# Editing a minibinder against a FleQ domain protein

The target is a flagellar regulatory FleQ domain-containing protein from Gammaproteobacteria.

Target sequence: MDNTDGMIMVVNRSGSAAENLKELIEFMDAPNVCTATPAKWQQEIGDNRLEAVFIGPDLSDKDVRSLVDDIGKLDPNIPIVMLTEEDQE

Starting binder: MKRRNKKLKLFIRMVITKEGGGYFGRLYIFLSPKIKIYKQPSAISSSEEEALAFLIKEALKIIRKFKKVLEEIPSEEDIAKALIEILSQ

Backbone model:
Amino acid sequence: MDNTDGMIMVVNRSGSAAENLKELIEFMDAPNVCTATPAKWQQEIGDNRLEAVFIGPDLSDKDVRSLVDDIGKLDPNIPIVMLTEEDQE
Amino acid sequence: MKRRNKKLKLFIRMVITKEGGGYFGRLYIFLSPKIKIYKQPSAISSSEEEALAFLIKEALKIIRKFKKVLEEIPSEEDIAKALIEILSQ
């Protein structure tokens, strides 16, 4: 009843990579995890409260930047987690 | 009314690198454009998926701390100080 945790969303182009991330997140006691593509992620929120977004590895830099910007417009306090390739330093 | 929490955004990059005989997970945590915290939650893992699972576990802990501090501390300046102290270990 009162444990209406928000939705954690995994956004990735590849369904299988998104599902793998979802399963790992669910294993860590996150009960409401959903997957979506970059094109449909806002639509998939429905009536849920978006608690956090995990961005998978298959999005282009441009798609990532656009997604981050759009999440920030929705609610700037929504945490964003991103799996990326190693930085060059 | 005042716009609270506008300066604080939680962005986490999870990075896995292959080094020597294993995989290292690294977290980069950003609370604003100027506040970056580096954290390496695992020493070494035998597989990429094991390293990823550990990083997801740590990211979720950080998300929970962030949300709790946002709920409990009314001042943006005090929130930033608290998060820097909590997350800088």

None of these binders has been made or tested; all structures and binding effects are computed predictions.

## Candidate 1

Do alanine in place of Leu8, lysine in place of Leu10, leucine in place of Met14 and methionine in place of Phe66 hurt or help binding?

Prediction: They hurt badly, so the starting binder remains the parent sequence. On the binder's first strand, position 10 loses its backbone hydrogen bond to target Ile80 and most of its contact with Pro79. Binder Leu14 keeps its backbone bonds but misses target Phe54, while the loop's Ala8 lets go of target Asn77. Binder Met66 still meets target Pro79. A loosened strand is the likely cause, though no edit is isolated.

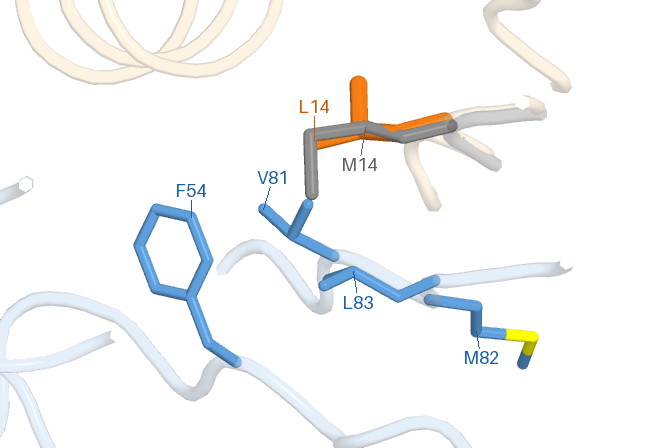
Leucine in place of Met14 near target Phe54, Val81 and Leu83, with the old side chain gray, the new one orange and target residues blue. Throughout, dashed lines are the polar contacts of just the one model drawn; only those that persist from model to model count as bonds in the text.

## Candidate 2

Are tyrosine in place of Phe11, leucine in place of both Ala53 and Ile63, and arginine in place of Lys67 a help or a hindrance?

Prediction: Neither, really, and the parent sequence stays. On the binder's first helix, Leu53 rests against target Leu24 and Met28, Leu63 adds target Ala52 and Val81, and Arg67 forms a salt bridge with target Glu51 while remaining near the positive target Arg49. Losses may offset these gains, including binder Ile56's contact with target Phe54.

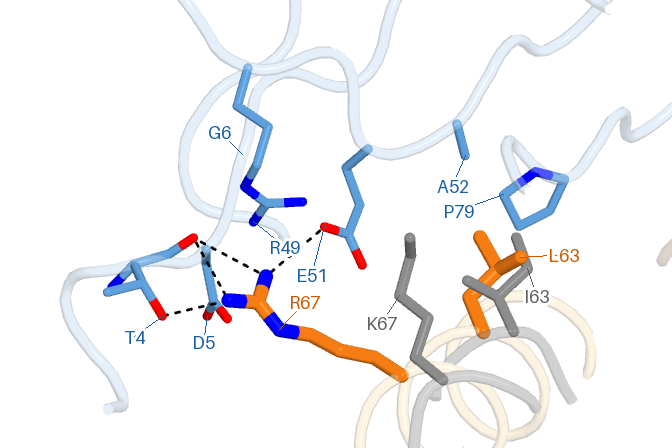
Arginine in place of Lys67 and leucine in place of Ile63, near target Arg49, Glu51, Ala52 and Pro79.

## Candidate 3

What is the effect of tyrosine in place of Arg13, leucine in place of Glu49, arginine in place of Ile56 and proline in place of Arg64?

Prediction: Strongly negative, and none is kept. The complex cannot be modelled reliably, so the new contacts are unknown. Plausibly, arginine brings charge to where binder Ile56 meets the hydrophobic target Leu24, Ile25 and Phe54, while proline disrupts the binder's helix.

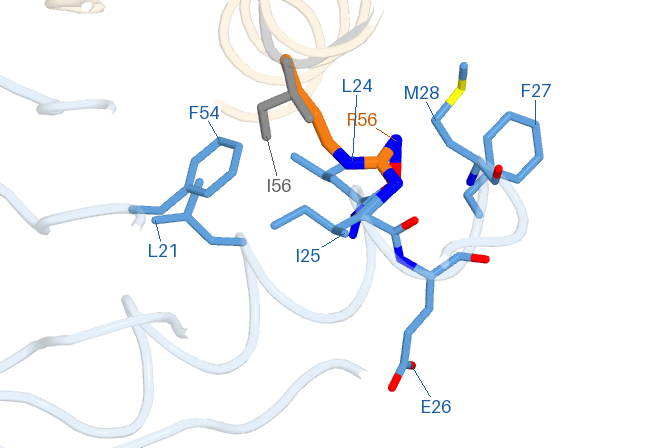
Arginine in place of Ile56, with target Leu24, Ile25 and Phe54.

## Candidate 4

Should glutamate in place of Lys9, arginine in place of Leu52, leucine in place of Ile56 and valine in place of Arg64 go forward?

Prediction: No; they seem to undermine binding severely. Binder Leu56 reaches more of the target, but Arg52 loses target Leu24, Val64 lacks the hydrogen bond to target Met28's backbone, and Glu9 only grazes target Pro76. Charge at position 52, against a hydrophobic surface, may contribute.

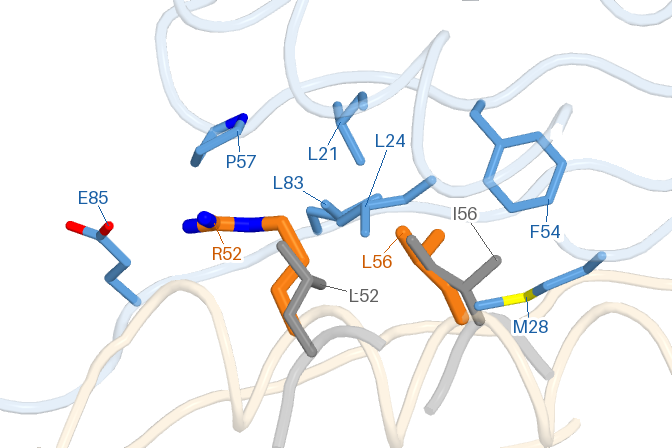
Leucine in place of Ile56 and arginine in place of Leu52, near target Leu21, Leu24 and Leu83.

## Candidate 5

Does the variant with histidine in place of Arg4 bind less well than the parent sequence?

Prediction: No, about as well, and it is not adopted. Either residue in this binder loop merely brushes target Asn77, so the arginine's charge appears dispensable.

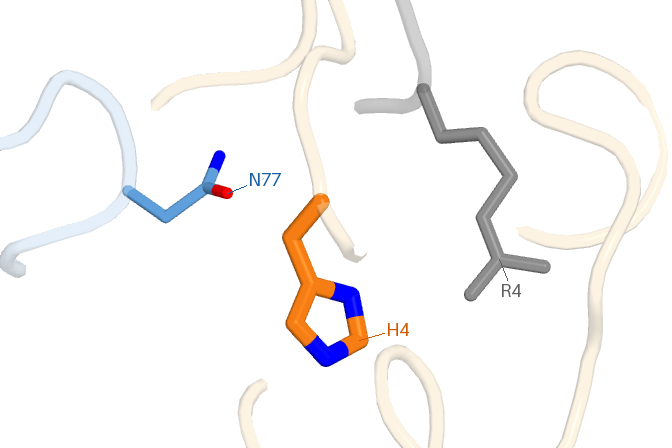
Histidine in place of Arg4 near target Asn77, with the old binder laid onto the new pose.

## Candidate 6

How would you characterise the outcome of alanine in place of Glu49?

Prediction: Essentially unchanged binding, so glutamate stays. It only skims target Asn20 and Leu24 from the binder's first helix, which suggests that shortening it removes little of value.

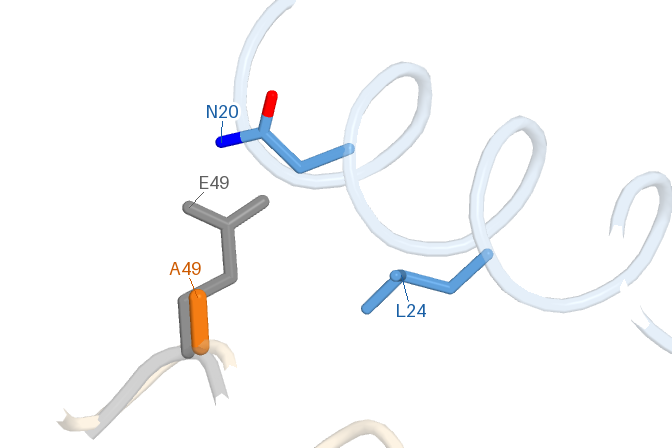
Alanine in place of Glu49, near target Asn20 and Leu24.

## Candidate 7

Does alanine in place of Val15 hurt or help binding?

Prediction: Neither, and valine stays. This strand position gives up most of its contact with target Glu86, while binder Lys6 gains a backbone hydrogen bond to target Asn77. The lost packing is probably minor or compensated.

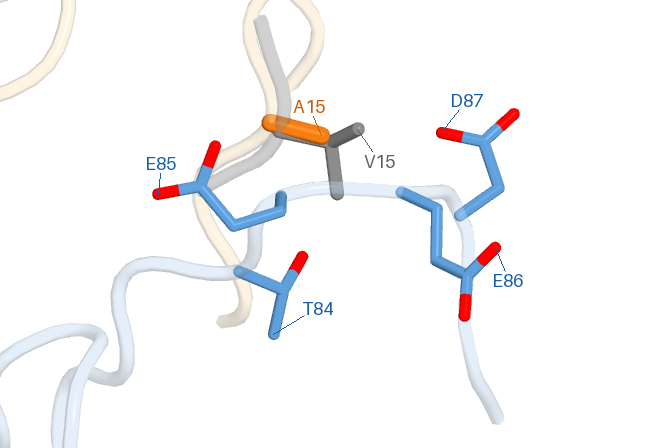
Alanine in place of Val15, near target Thr84 and Glu86.

## Candidate 8

What is your verdict on valine in place of Leu8: a help, a hindrance or neither?

Prediction: A help, and it enters the parent sequence. This loop position keeps its backbone hydrogen bond to target Asn77, and binder Lys6 adds another, although binder Leu60 loses target Ile25. The branched valine may favor an extended backbone just before the strand. The contacts alone do not explain the gain, since the Lys6 bond also appears in candidate 7.

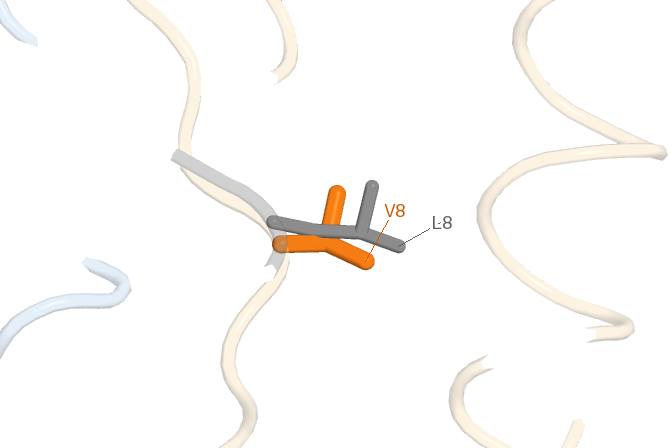
Valine in place of Leu8, with no target residue close enough to draw.

## Candidate 9

What is the effect of glutamine in place of Arg4, lysine in place of Leu10, threonine in place of Val15 and methionine in place of Lys18?

Prediction: Strongly negative, and all are dropped. Binder Lys10 keeps the backbone bond to target Ile80 but leaves Pro79, the preceding binder loop loses its bonds to target Asn77, and binder Met14 loses target Phe54. Positions 4 and 15 tolerate other edits, so suspicion falls on lysine replacing a hydrophobic anchor, as in candidate 1.

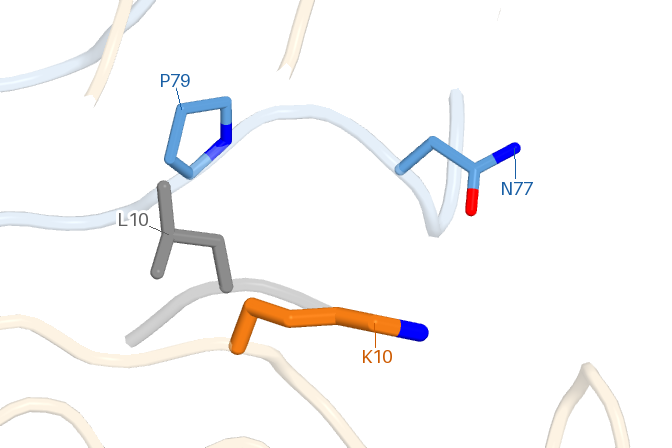
Lysine in place of Leu10, near target Asn77 and Pro79.

## Candidate 10

Should glutamate in place of Arg13, lysine in place of Glu19, and tyrosine in place of both Glu48 and Lys67 go forward?

Prediction: Yes; they seem to boost binding, and all join Val8 in the parent sequence. On the binder's strand, Glu13 keeps a hydrogen bond to target Thr84 and adds contact with Met82. Binder Ile16 gains backbone bonds to target Thr84 and Glu86, whereas binder Lys19 hardly reaches the target.

On the binder's helix, Tyr48 newly leans on and hydrogen-bonds to target Glu85. Binder Tyr67 trades a salt bridge with target Glu51 for a bond to its backbone, meets target Pro79, and removes a positive charge near target Arg49. Longer strand pairing and less repulsion may both help, but the credit belongs to the set.

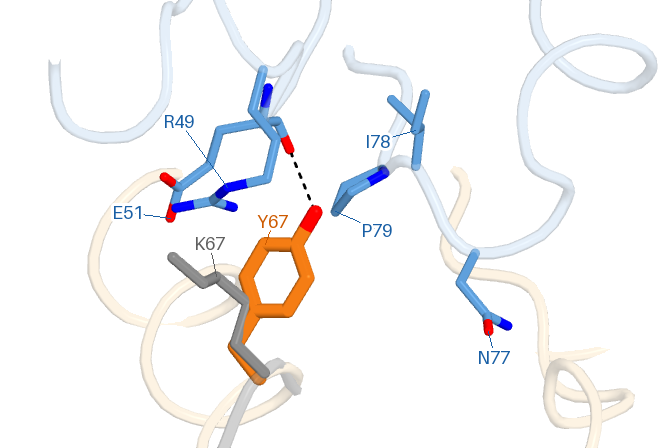
Tyrosine in place of Lys67, near target Arg49, Glu51 and Pro79.

## Candidate 11

With tyrosine in place of both Lys18 and Arg26, lysine in place of Leu52 and phenylalanine in place of Tyr67, does the variant bind less well than the parent sequence?

Prediction: Yes, less well, so it is set aside. Binder position 18 loses backbone bonds to target Glu86 and Gln88, and position 26, on the second strand, loses its salt bridge to target Glu86. Binder Phe67 has no hydroxyl to bond with target Glu51. Binder Lys52 retains the hydrophobic contacts and bonds to target Asn20, so the polar losses may matter more.

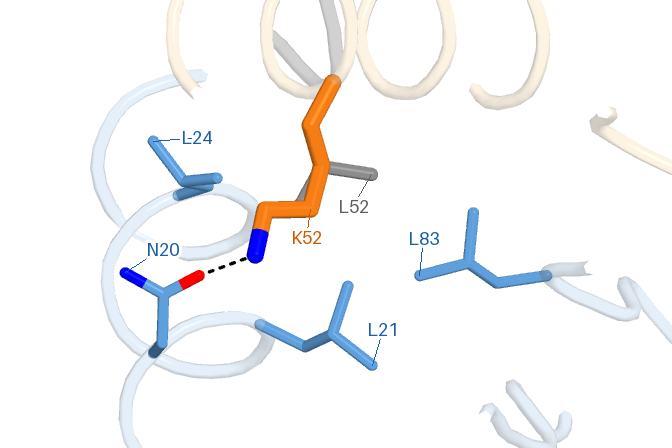
Lysine in place of Leu52, near target Asn20, Leu21, Leu24 and Leu83.

## Candidate 12

How would you characterise the outcome of glycine in place of Asn5?

Prediction: Binding is about the same, and asparagine stays. Its glancing contact with target Pro76 and Asn77 disappears, apparently at little cost to the binder's loop.

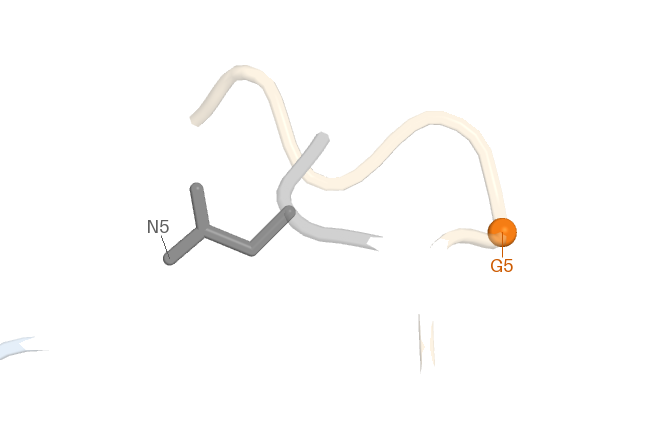
Glycine in place of Asn5, with the old binder laid onto the new pose and no target residue close enough to draw.

## Candidate 13

Do isoleucine in place of both Glu13 and Glu49, tyrosine in place of Met14 and histidine in place of Thr17 hurt or help?

Prediction: They hurt greatly, and none is retained. Binder positions 13 and 17 lose their hydrogen bonds to target Thr84 and Glu86, respectively. Binder Tyr14 preserves the strand pairing but loses target Phe54. Flexible methionine may fit there better than either tyrosine or leucine, though neither is tried alone.

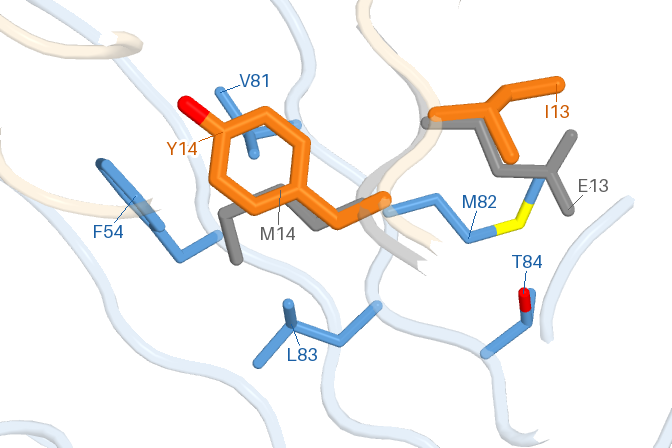
Tyrosine in place of Met14 and isoleucine in place of Glu13, near target Phe54, Met82 and Thr84.

## Candidate 14

Is alanine in place of the binder's Glu85 a help or a hindrance?

Prediction: Neither, so the parent sequence stands. This position lies on the binder's second helix, where neither residue makes lasting contact with the target.

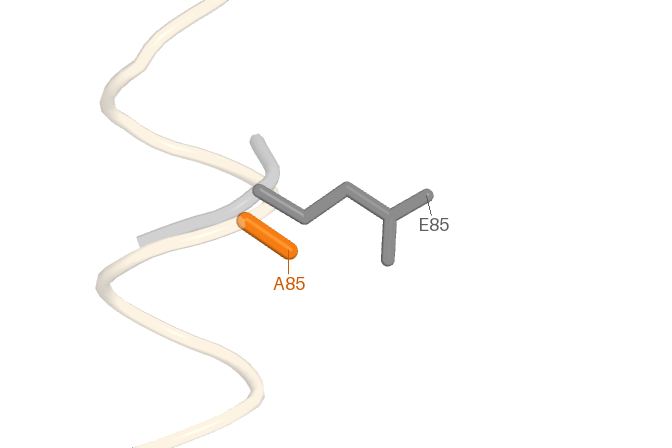
Alanine in place of binder Glu85, with no target residue near enough to show.

## Candidate 15

What is the effect of glutamine in place of Asn5, serine in place of Lys18, arginine in place of Glu49 and tyrosine in place of Leu52?

Prediction: Negative. The edits are dropped, although binder Gln5 and Arg49 settle against target Pro76 and Leu24, respectively, and binder Ser18 and Tyr52 preserve the existing contacts. Binder Met14 again loses target Phe54, perhaps because the bulky tyrosine shifts nearby packing.

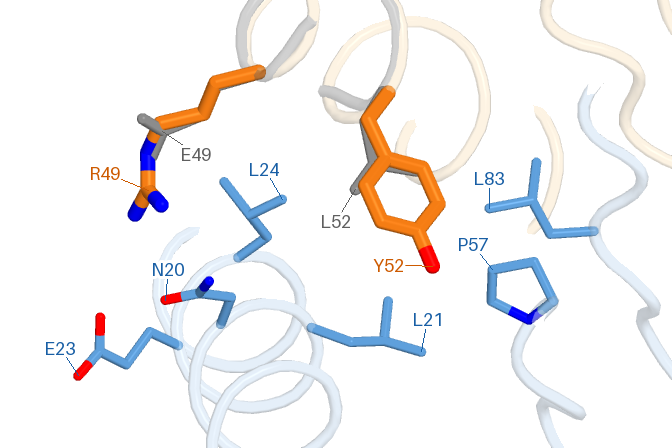
Tyrosine in place of Leu52 and arginine in place of Glu49, near target Leu21, Leu24 and Leu83.

## Candidate 16

Should arginine in place of Lys7 go into affinity maturation?

Prediction: Optional; binding seems unaffected, and lysine stays. The edit conserves charge at a binder loop position that does not steadily engage the target.

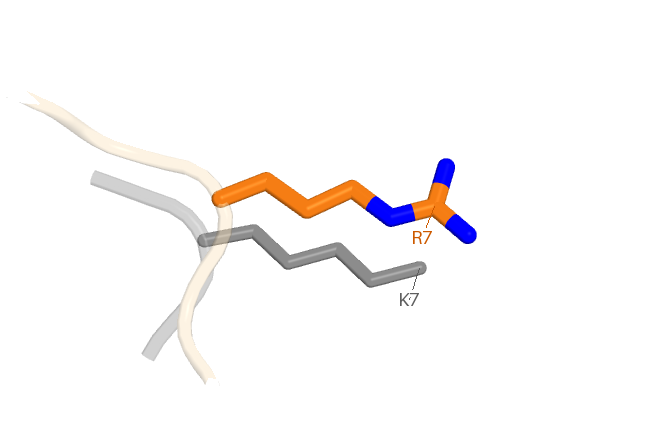
Arginine in place of Lys7, with no target residue within drawing range.

## Candidate 17

Does the variant with leucine in place of Phe11 bind less well than the parent sequence?

Prediction: No, about as well, and phenylalanine stays. The smaller strand residue keeps target Ile80 but loses Met82, while binder Lys18 and Ala59 pick up target Asp87 and Val81, respectively. An aromatic ring appears unnecessary here.

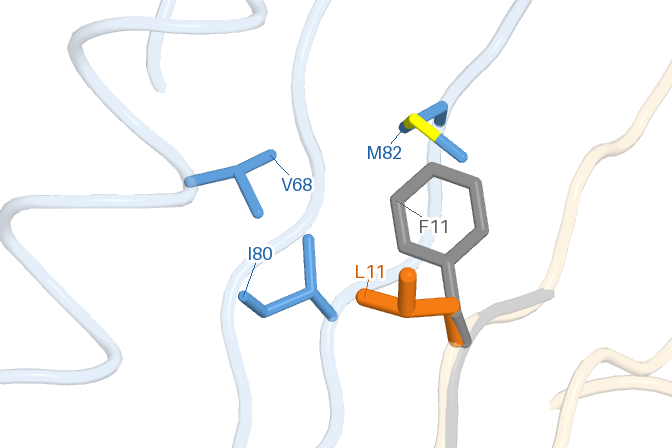
Leucine in place of Phe11, near target Val68, Ile80 and Met82.

## What does this target want from a binder?

The best predicted design is candidate 10, carrying Val8, Glu13, Lys19, Tyr48 and Tyr67.

Final sequence: MKRRNKKVKLFIEMVITKKGGGYFGRLYIFLSPKIKIYKQPSAISSSYEEALAFLIKEALKIIRKFYKVLEEIPSEEDIAKALIEILSQ

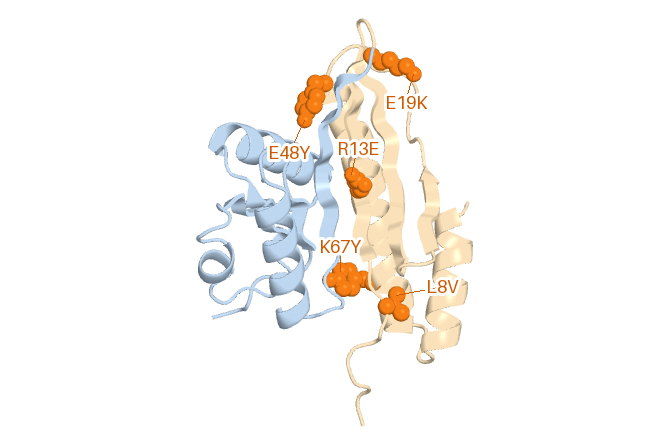
The final complex, with the target pale blue, the binder pale orange and side chains that differ from the start as orange spheres.

The predictions favor a binder strand, from Leu10 to Lys18, whose backbone pairs with target Ile80 through Gln88. Its apparent hydrophobic anchors are Leu10, against target Pro79, and Met14, reaching target Phe54. Valine at position 8, just before the strand, is the only edit predicted to help on its own.

Along the binder's first helix, the favored design sets aliphatic Leu52, Ile56, Leu60 and Ile63 against the target patch of Leu21, Leu24, Ile25, Met28 and Phe54. Around this core, it offers hydrogen-bonding side chains at binder positions 13, 17, 48 and 67, and a positive Arg26 for target Glu86.

The predictions disfavor lysine at binder position 10, leucine or tyrosine at 14, charge or extra bulk at 52, arginine at 56, proline within the helix, and stripping away the surrounding polar bonds. Each of these warnings is inferred from edits made in combination.